A minibinder for a DUF559 domain-containing protein

A surface that mixes charged and oily side chains poses an awkward chemical problem. A binder gains by shielding nonpolar groups from water, but pays for any polar group it buries without a partner. The site considered here, on a DUF559 domain-containing protein from Alphaproteobacteria, spreads such a mixture across helices and loops.

The target sequence is: MARLGGGGSPIRSTSKAAQEVSRTAISDEHYVLDLCDAVLGLKAVRQHCFPFLTGDPDRRGYRKPLPVDGFYPALSLVVEYHERQHRERVGFFDDKPTVSGVPRGEQRRRYDERRADLLPKHGYRLIVLEVDEFAHDRAKRLLRHSNDKEIVSRRLQDFRTQVGSSSVLSAD

The starting design, a 65-residue minibinder, is: EVDLDELNYEEYKEYMLRVFRKYSPGLTDEQFYSKSLKFIAELWIDQDNYTLEEYIEGYKRLESQ

A model of the two together, with the target as the first chain:
Amino acid sequence: MARLGGGGSPIRSTSKAAQEVSRTAISDEHYVLDLCDAVLGLKAVRQHCFPFLTGDPDRRGYRKPLPVDGFYPALSLVVEYHERQHRERVGFFDDKPTVSGVPRGEQRRRYDERRADLLPKHGYRLIVLEVDEFAHDRAKRLLRHSNDKEIVSRRLQDFRTQVGSSSVLSAD
Amino acid sequence: EVDLDELNYEEYKEYMLRVFRKYSPGLTDEQFYSKSLKFIAELWIDQDNYTLEEYIEGYKRLESQ
């Protein structure tokens, strides 16, 4: 029941079921990245910034770094989870213009394109996981189906199966 | 009074987590971080367009997953 050294978790008097329920009440992004961690056997650095990956100048002329959802340094791999349709309906922020004068939804699109352009140019792989790849409801919230891990496994297969694949390519 | 423009990303993230925690009663730590971290990352990019009060109002309207 209790585990003292494996994850740093203290022994608890509460039931194991209560802890599992608390773990399952997380955002879809967090859930998808947890699946990625499990599939790869690694822990992503969440919301990491690269010096070369910056936004438009702010009012003071500074270009702030753009965070990425998950970064696996050992694999030079960035994983992004996009639920853009859901986030674009949060009207409070979407109605205000950005410093560059474009709508916030358009700036978000431009920054996604910037990530997709610059990460490969700097030697990183980018995998973008979209909500539509998973079982979801009409509001684009994930159903958290048992098949989701297999979906993630297929999308990340190049980072699990190709570590030694250079010998195969040499045979061609 | 904190000048958000003078904070680096890690300082900004820590500050905004403290602010938003006050508006997250009933969330476990995991629920709170899962709701907040992506939102804070988006605010970081747009921070010079909005006041802290506007960020708090946007956070309050953010749907729980």

Every structure, and every gain, loss or tie in binding, is a computational estimate rather than a measurement. Each mutant is made from the best design so far and compared with it.

The first mutant combines Y50F, in a binder loop, with E57P, in helix 3. The starting design cannot be placed reliably on the target, so what its residues touch is unknown. With both mutations, the binder is predicted to bind about as strongly as before, and neither is kept. F50 rests against target F93, while P57 finds no lasting partner. A tie for the pair does not show that each mutation is harmless, since their effects could cancel.

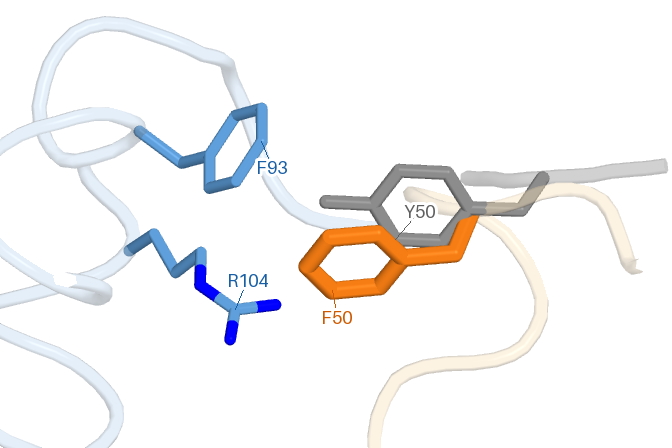
Y50F is shown near target F93 and R104, with the old binder laid onto the new pose, the old side chain gray, the new one orange and target residues blue. Throughout, dashed lines are the polar contacts of just the one model drawn; the text counts only contacts that most of the models share.

F39Q replaces an aromatic ring in binder helix 2, its contacts likewise unknown, with a polar amide. In this mutant, predicted recognition of the target is poorer. It too lacks a dependable placement, so no contact can explain the decline, and F39 stays.

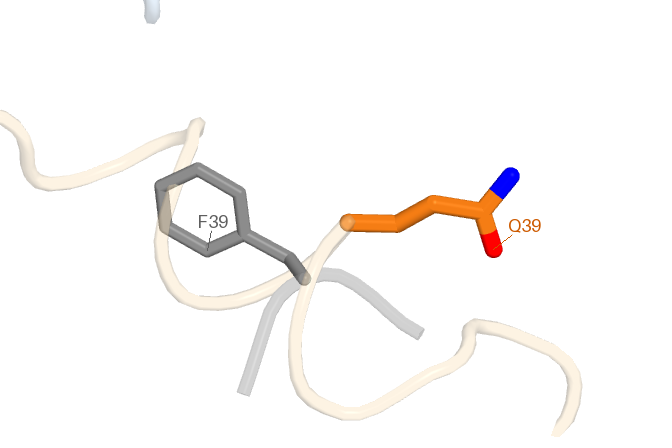
F39Q is shown with the old binder laid onto the new pose and no target residue near enough to draw.

T28Y puts a large ring in a binder loop, where the threonine has no known partners. The mutation seems to leave computed affinity about intact. Y28 makes no consistent contact with the target, which may be why it matters little, and it is not carried forward.

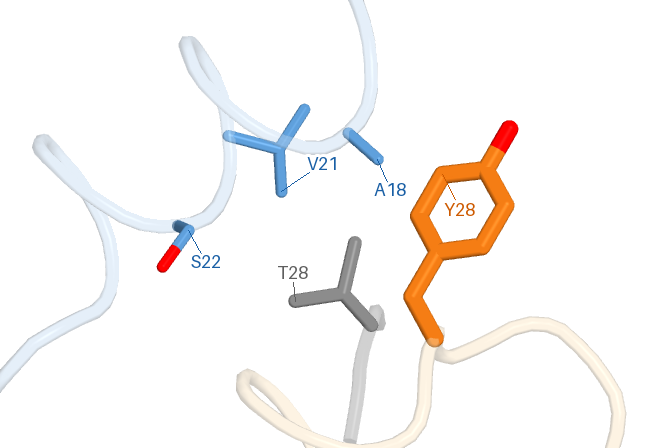
T28Y is shown with target A18, V21 and S22.

A41F enlarges a small side chain in binder helix 2, again with no reliable starting contacts. For binding to the target, it is predicted to be detrimental, and alanine stays. The ring may need more room than is available, but without a trustworthy pose that is a guess.

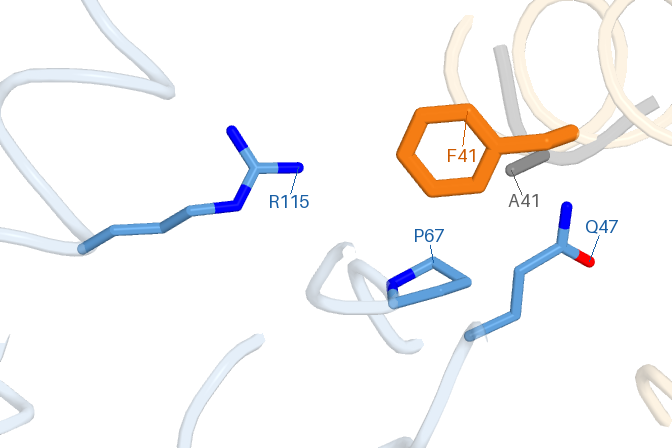
A41F is shown with target Q47, P67 and R115.

E63L trades a negative charge near the end of binder helix 3, whose partners are unknown, for a nonpolar side chain. The predicted effect is that binding gets far stronger, making this the best design so far. L63 only grazes target R23, too little to explain so large a gain. Leucine might instead steady the binder's own fold.

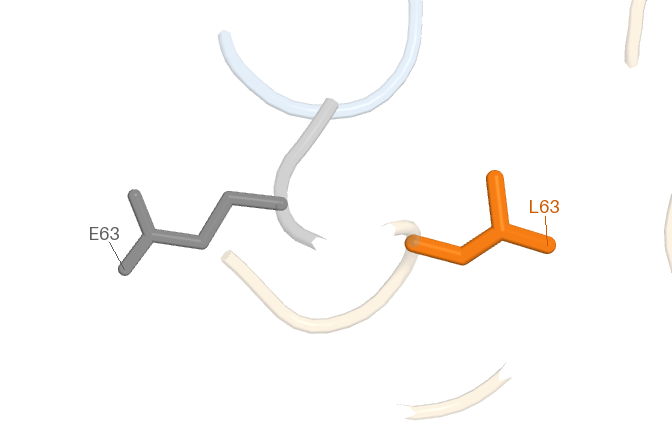
E63L is shown with the old binder overlaid on the new pose and no target residue within drawing range.

L27G removes a binder loop side chain that lies against target T24. If it goes ahead, the best design so far is expected to remain the better binder. G27 has no stable contact, and binder Q31 shifts to target A25, losing its hydrogen bond to the T24 backbone. Lost packing and glycine's flexibility probably loosen this region together.

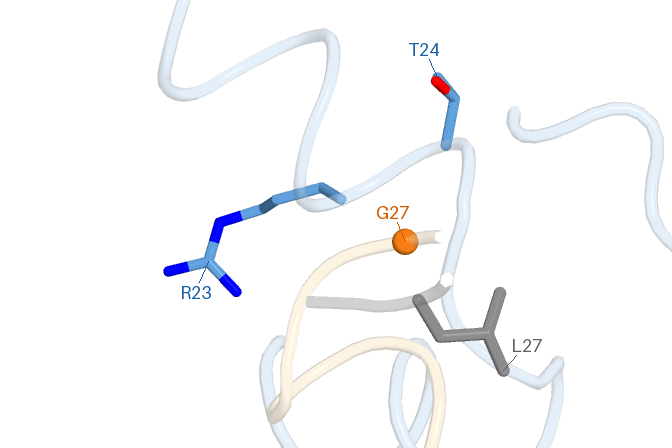
L27G is shown with target R23 and T24.

Y9F removes a hydroxyl in binder helix 1, where the tyrosine hydrogen-bonds to the backbone of target Q47 and packs against C49 and P67. So changed, the binder is predicted to bind far more strongly, and Y9F is carried forward with E63L. F9 nestles against Q47, C49 and P67, while binder K38 and F39 gain contact with target R89, although binder E42 loses its salt bridge to R108. The hydroxyl's hydrogen bond may not have repaid the cost of taking it out of water.

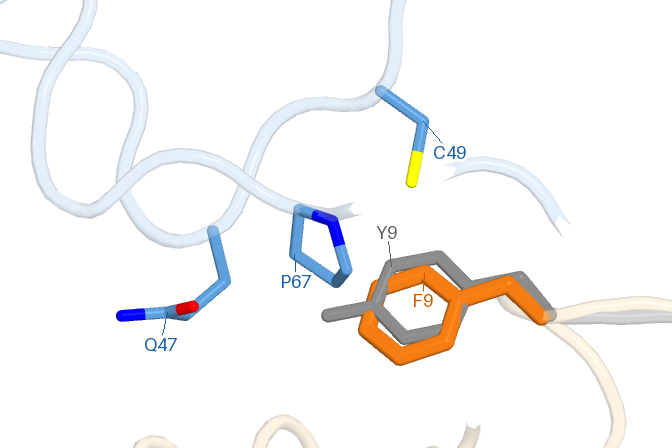
Y9F is shown with target Q47, C49 and P67.

K38Q neutralizes a lysine in binder helix 2 that forms a salt bridge with target D69 and leans on R89. In this mutant, modelled recognition is poorer, so lysine stays. Q38 hydrogen-bonds to target E29 instead, and binder D5 loses its salt bridges to target R59 and R60. A neutral amide is probably a weak substitute for a charge paired with D69.

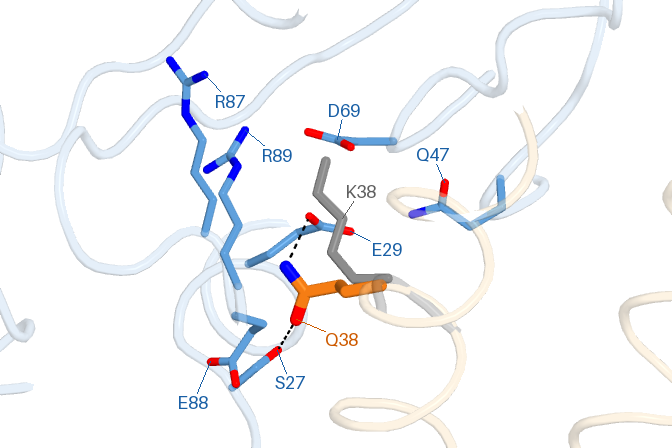
K38Q is shown with target residues including E29, D69 and R89.

Y55S shrinks a residue in binder helix 3 that only brushes target F93. It appears to leave predicted affinity about where it was, and is set aside. S55 lightly touches target F92, and binder L43 and Y50 gain packing there, while K38 and F39 lose contact with target R89. These shifts may roughly balance.

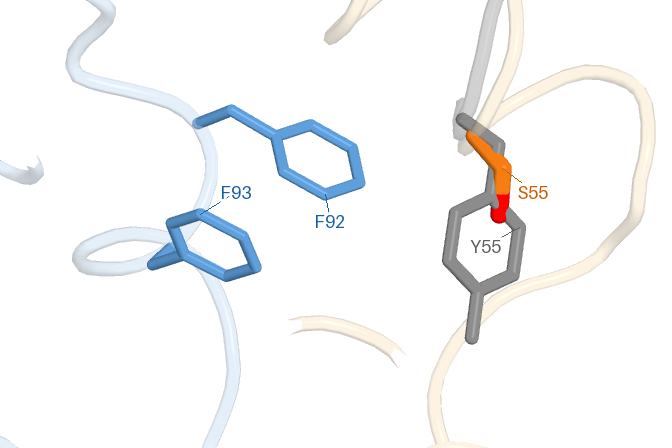
Y55S is shown with target F92 and F93.

K38D reverses the charge of the binder lysine that pairs with target D69 and rests on R89. For predicted binding, it is severely detrimental, and it is dropped. D38 hydrogen-bonds to target S27 but sits close to the negatively charged E29. Repulsion added to a lost salt bridge would explain why aspartate fares worse than glutamine.

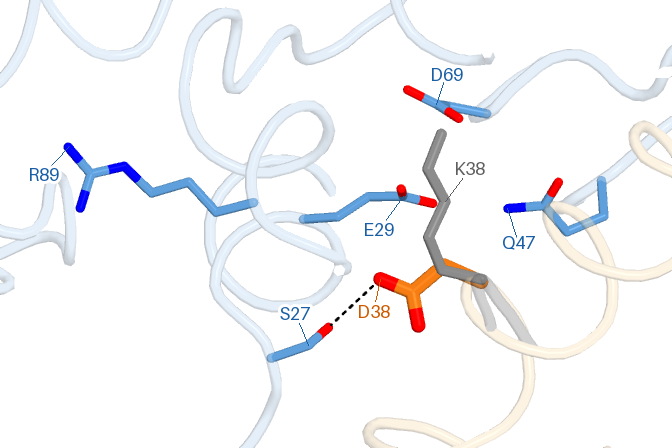
K38D is shown with target residues including S27, E29 and D69.

L43Y and W44Q change neighbours in binder helix 2. L43 packs against target V90 and F93, while W44 lies across K64, P65 and P67 and hydrogen-bonds to the P65 backbone. The expected effect is that binding gets much weaker, so neither is kept. Y43 holds no steady contact, and Q44 merely skims K64 and P65. Losing nonpolar packing is the likely cause, though the blame cannot be divided between the mutations.

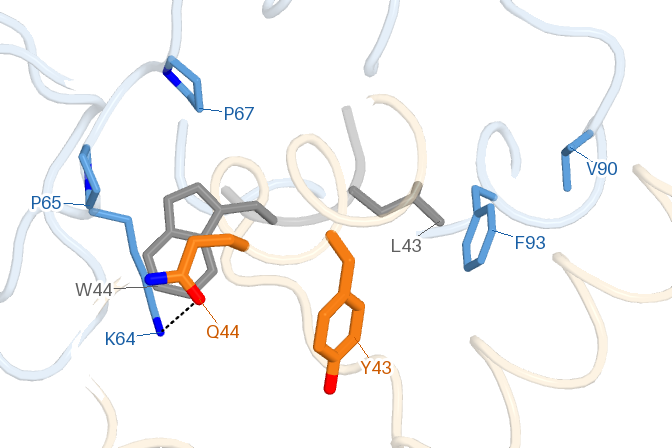
W44Q and L43Y are shown with target K64, P65, P67, V90 and F93.

K38R keeps the positive charge of the binder lysine that meets target D69 and R89, but spreads it over a larger group. If it is made, the best design so far is still predicted to bind better. Yet R38 forms salt bridges with target E29, D69 and E83 and hydrogen-bonds to the Y81 backbone. Elsewhere, binder K35 leaves target T24, and F39 and E42 leave R89. Arginine's bulk may disturb its neighbours, suggesting that this position depends on shape as well as charge.

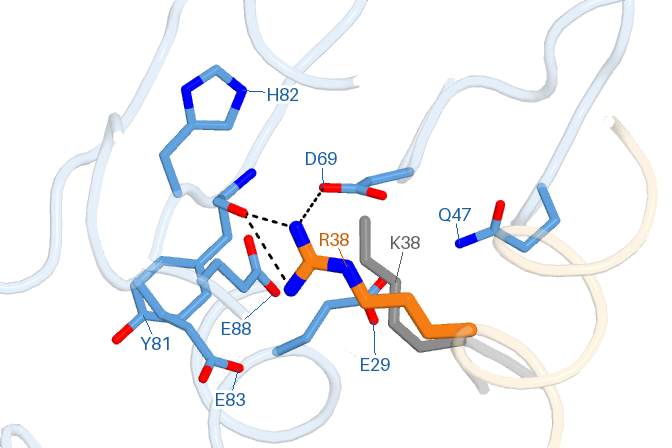
K38R is shown with target residues including E29, D69, Y81 and E83.

F9Y and R61T come together, in binder helices 1 and 3. F9 sits against target Q47, C49 and P67, and R61 against F92. With these mutations, the binder is expected to bind far less strongly, and both are discarded. Y9 regains its hydrogen bond to the Q47 backbone, T61 scarcely reaches F92, and binder K38 and F39 lose contact with target R89. The earlier Y9F result makes the hydroxyl a likely culprit, though R61T may contribute.

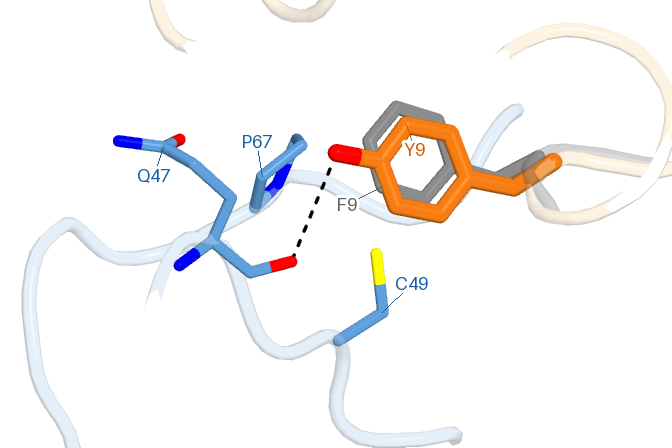
F9Y is shown with target Q47, C49 and P67.

D46N, in a binder loop, is paired with Y55S. D46 forms a salt bridge with target R104, touches T98 and V99, and hydrogen-bonds to Q107 and the V99 backbone, while Y55 grazes F93. In this mutant, predicted recognition is better, and both mutations are carried forward. N46 gives up the salt bridge but keeps the hydrogen bonds, and S55 brushes F92. Binder F39 and E42 gain packing against target F92 and F93 respectively, and the backbone of binder D5 hydrogen-bonds to target R60. Since Y55S alone is neutral, D46N probably drives the gain, at least alongside S55. An amide may make these hydrogen bonds at a lower cost in shed water than a carboxylate.

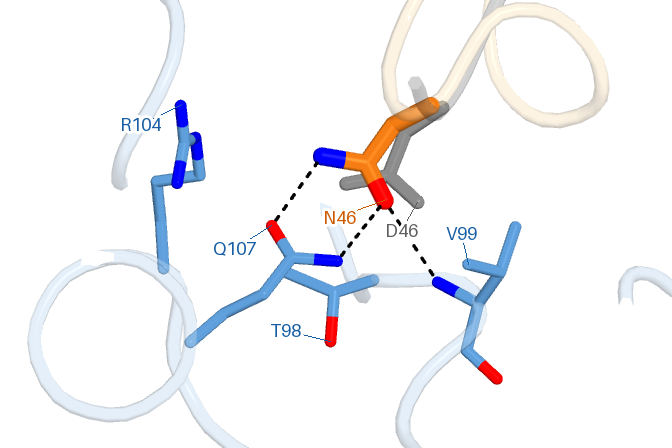
D46N is shown with target T98, V99, R104 and Q107.

K13Q removes a charge in binder helix 1 that has no regular partner on the target. It seems to leave modelled affinity essentially unchanged and is not adopted. Q13 just reaches target Q47, consistent with a position at the fringe of the interface.

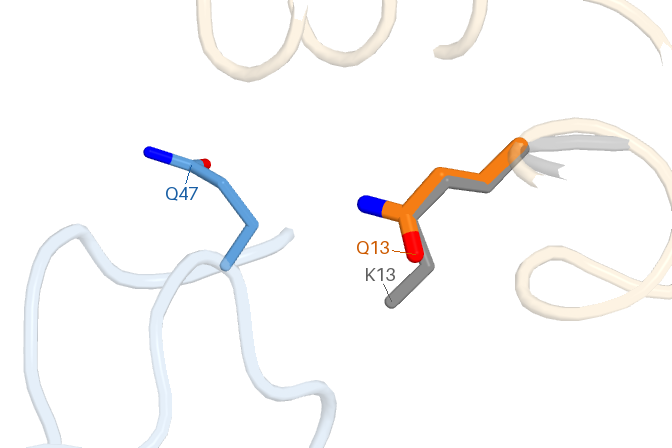
K13Q is shown with target Q47.

F39Y and I45T each bring a hydroxyl into binder helix 2, where F39 packs against target F92 and F93, and I45 against L66 and Y111. For binding, the pair is computed to be detrimental, and it is dropped. Y39 retains only F93, while T45 keeps its partners and adds a hydrogen bond to target R104. Binder N46 loses its hold on target T98 and V99. Added polarity may suit these oily patches poorly, but neither mutation is tested alone.

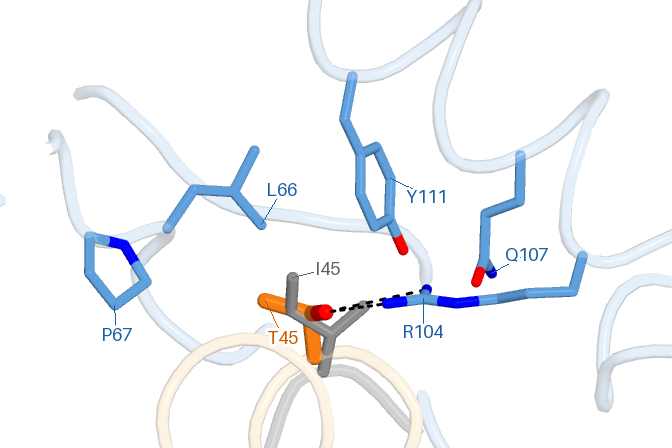
I45T is shown with target L66, P67, R104, Q107 and Y111.

S64A alters the end of binder helix 3, where serine makes no sustained target contact. The predicted effect is that binding gets neither appreciably stronger nor weaker, so serine stays. A64 also fails to engage the target, which probably explains the tie.

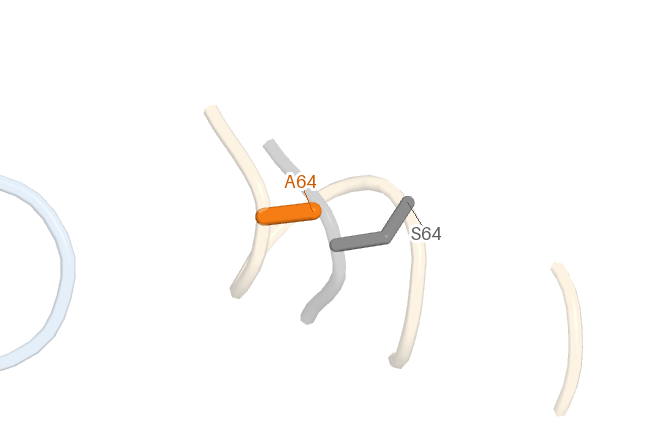
S64A is shown with no target residue close enough to draw.

R61M replaces an arginine in binder helix 3 that now only skims target F92. If it goes ahead, the best design so far is expected to be roughly matched, and arginine is retained. M61 settles against target V90, but this contact apparently brings little net benefit.

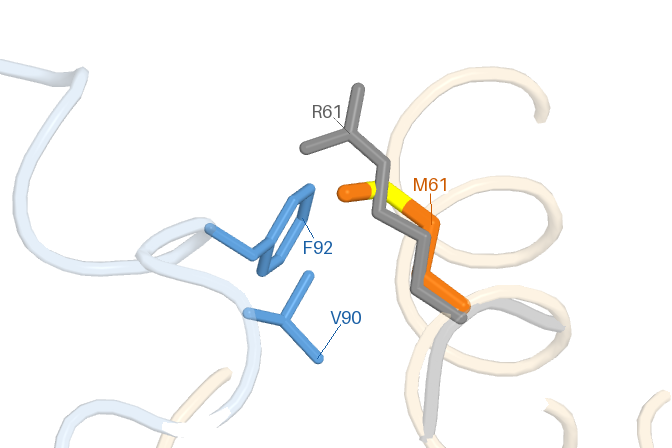
R61M is shown with target V90 and F92.

E42Q neutralizes a glutamate in binder helix 2 that rests on target F93 and forms salt bridges with R104 and R108. With this change, the binder is predicted to bind less strongly, and glutamate stays. Q42 still touches F93 but loses the salt bridges, and binder N46 slips from target T98 and V99. Because the two side chains are so similar in size, the missing charge is the likely cause.

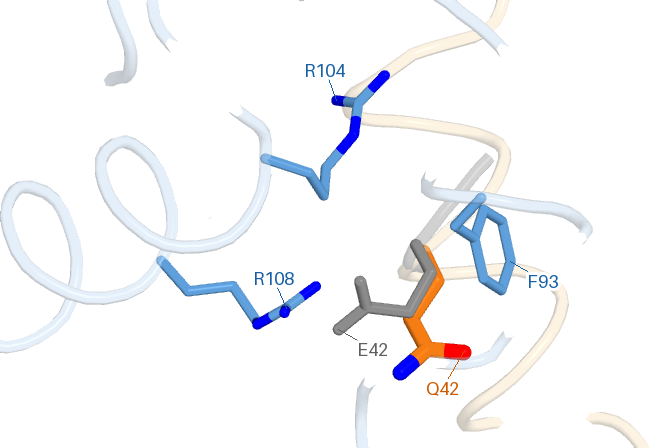
E42Q is shown with target F93, R104 and R108.

The best design overall carries Y9F, D46N, Y55S and E63L. It is predicted to bind far better than the starting design, and its interface is modelled with confidence.

Its sequence is: EVDLDELNFEEYKEYMLRVFRKYSPGLTDEQFYSKSLKFIAELWINQDNYTLEESIEGYKRLLSQ

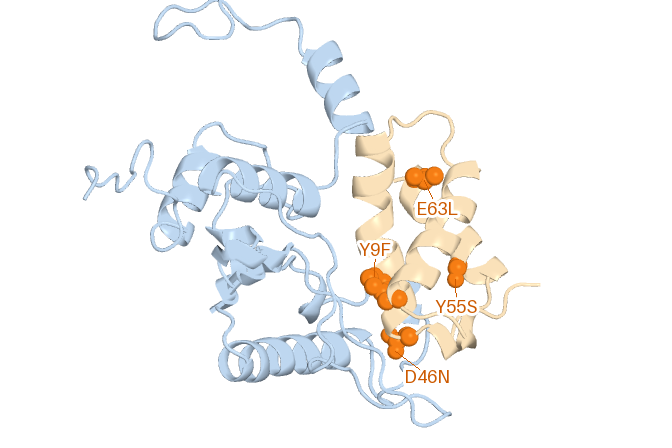
The whole final complex is shown with the target pale blue, the binder pale orange and the side chains that differ from the start as orange spheres.

For this target, the predictions favor nonpolar side chains on the oily patches. Binder position 9 prefers phenylalanine to tyrosine against target Q47, C49 and P67. In helix 2, F39 and L43 cover target F92 and F93, W44 lies along K64, P65 and P67, and I45 meets L66 and Y111, although the evidence for these comes mostly from paired mutations. Alanine is preferred to a bulky ring at binder position 41, and leucine to glycine at 27. Leucine is strongly favored over glutamate at 63, for reasons the contacts do not reveal.

Among the binder's polar residues, the predictions favor lysine at 38 facing target D69, glutamate at 42 facing R104 and R108, and a neutral asparagine at 46 bonding to Q107 and the V99 backbone. Binder positions 13, 28, 55, 61 and 64 tolerate the single mutations tried. The changes to avoid are an acid beside target E29, polar replacements for the nonpolar residues of helix 2, and any extra hydrogen bond or salt bridge that comes at the expense of the packing around it.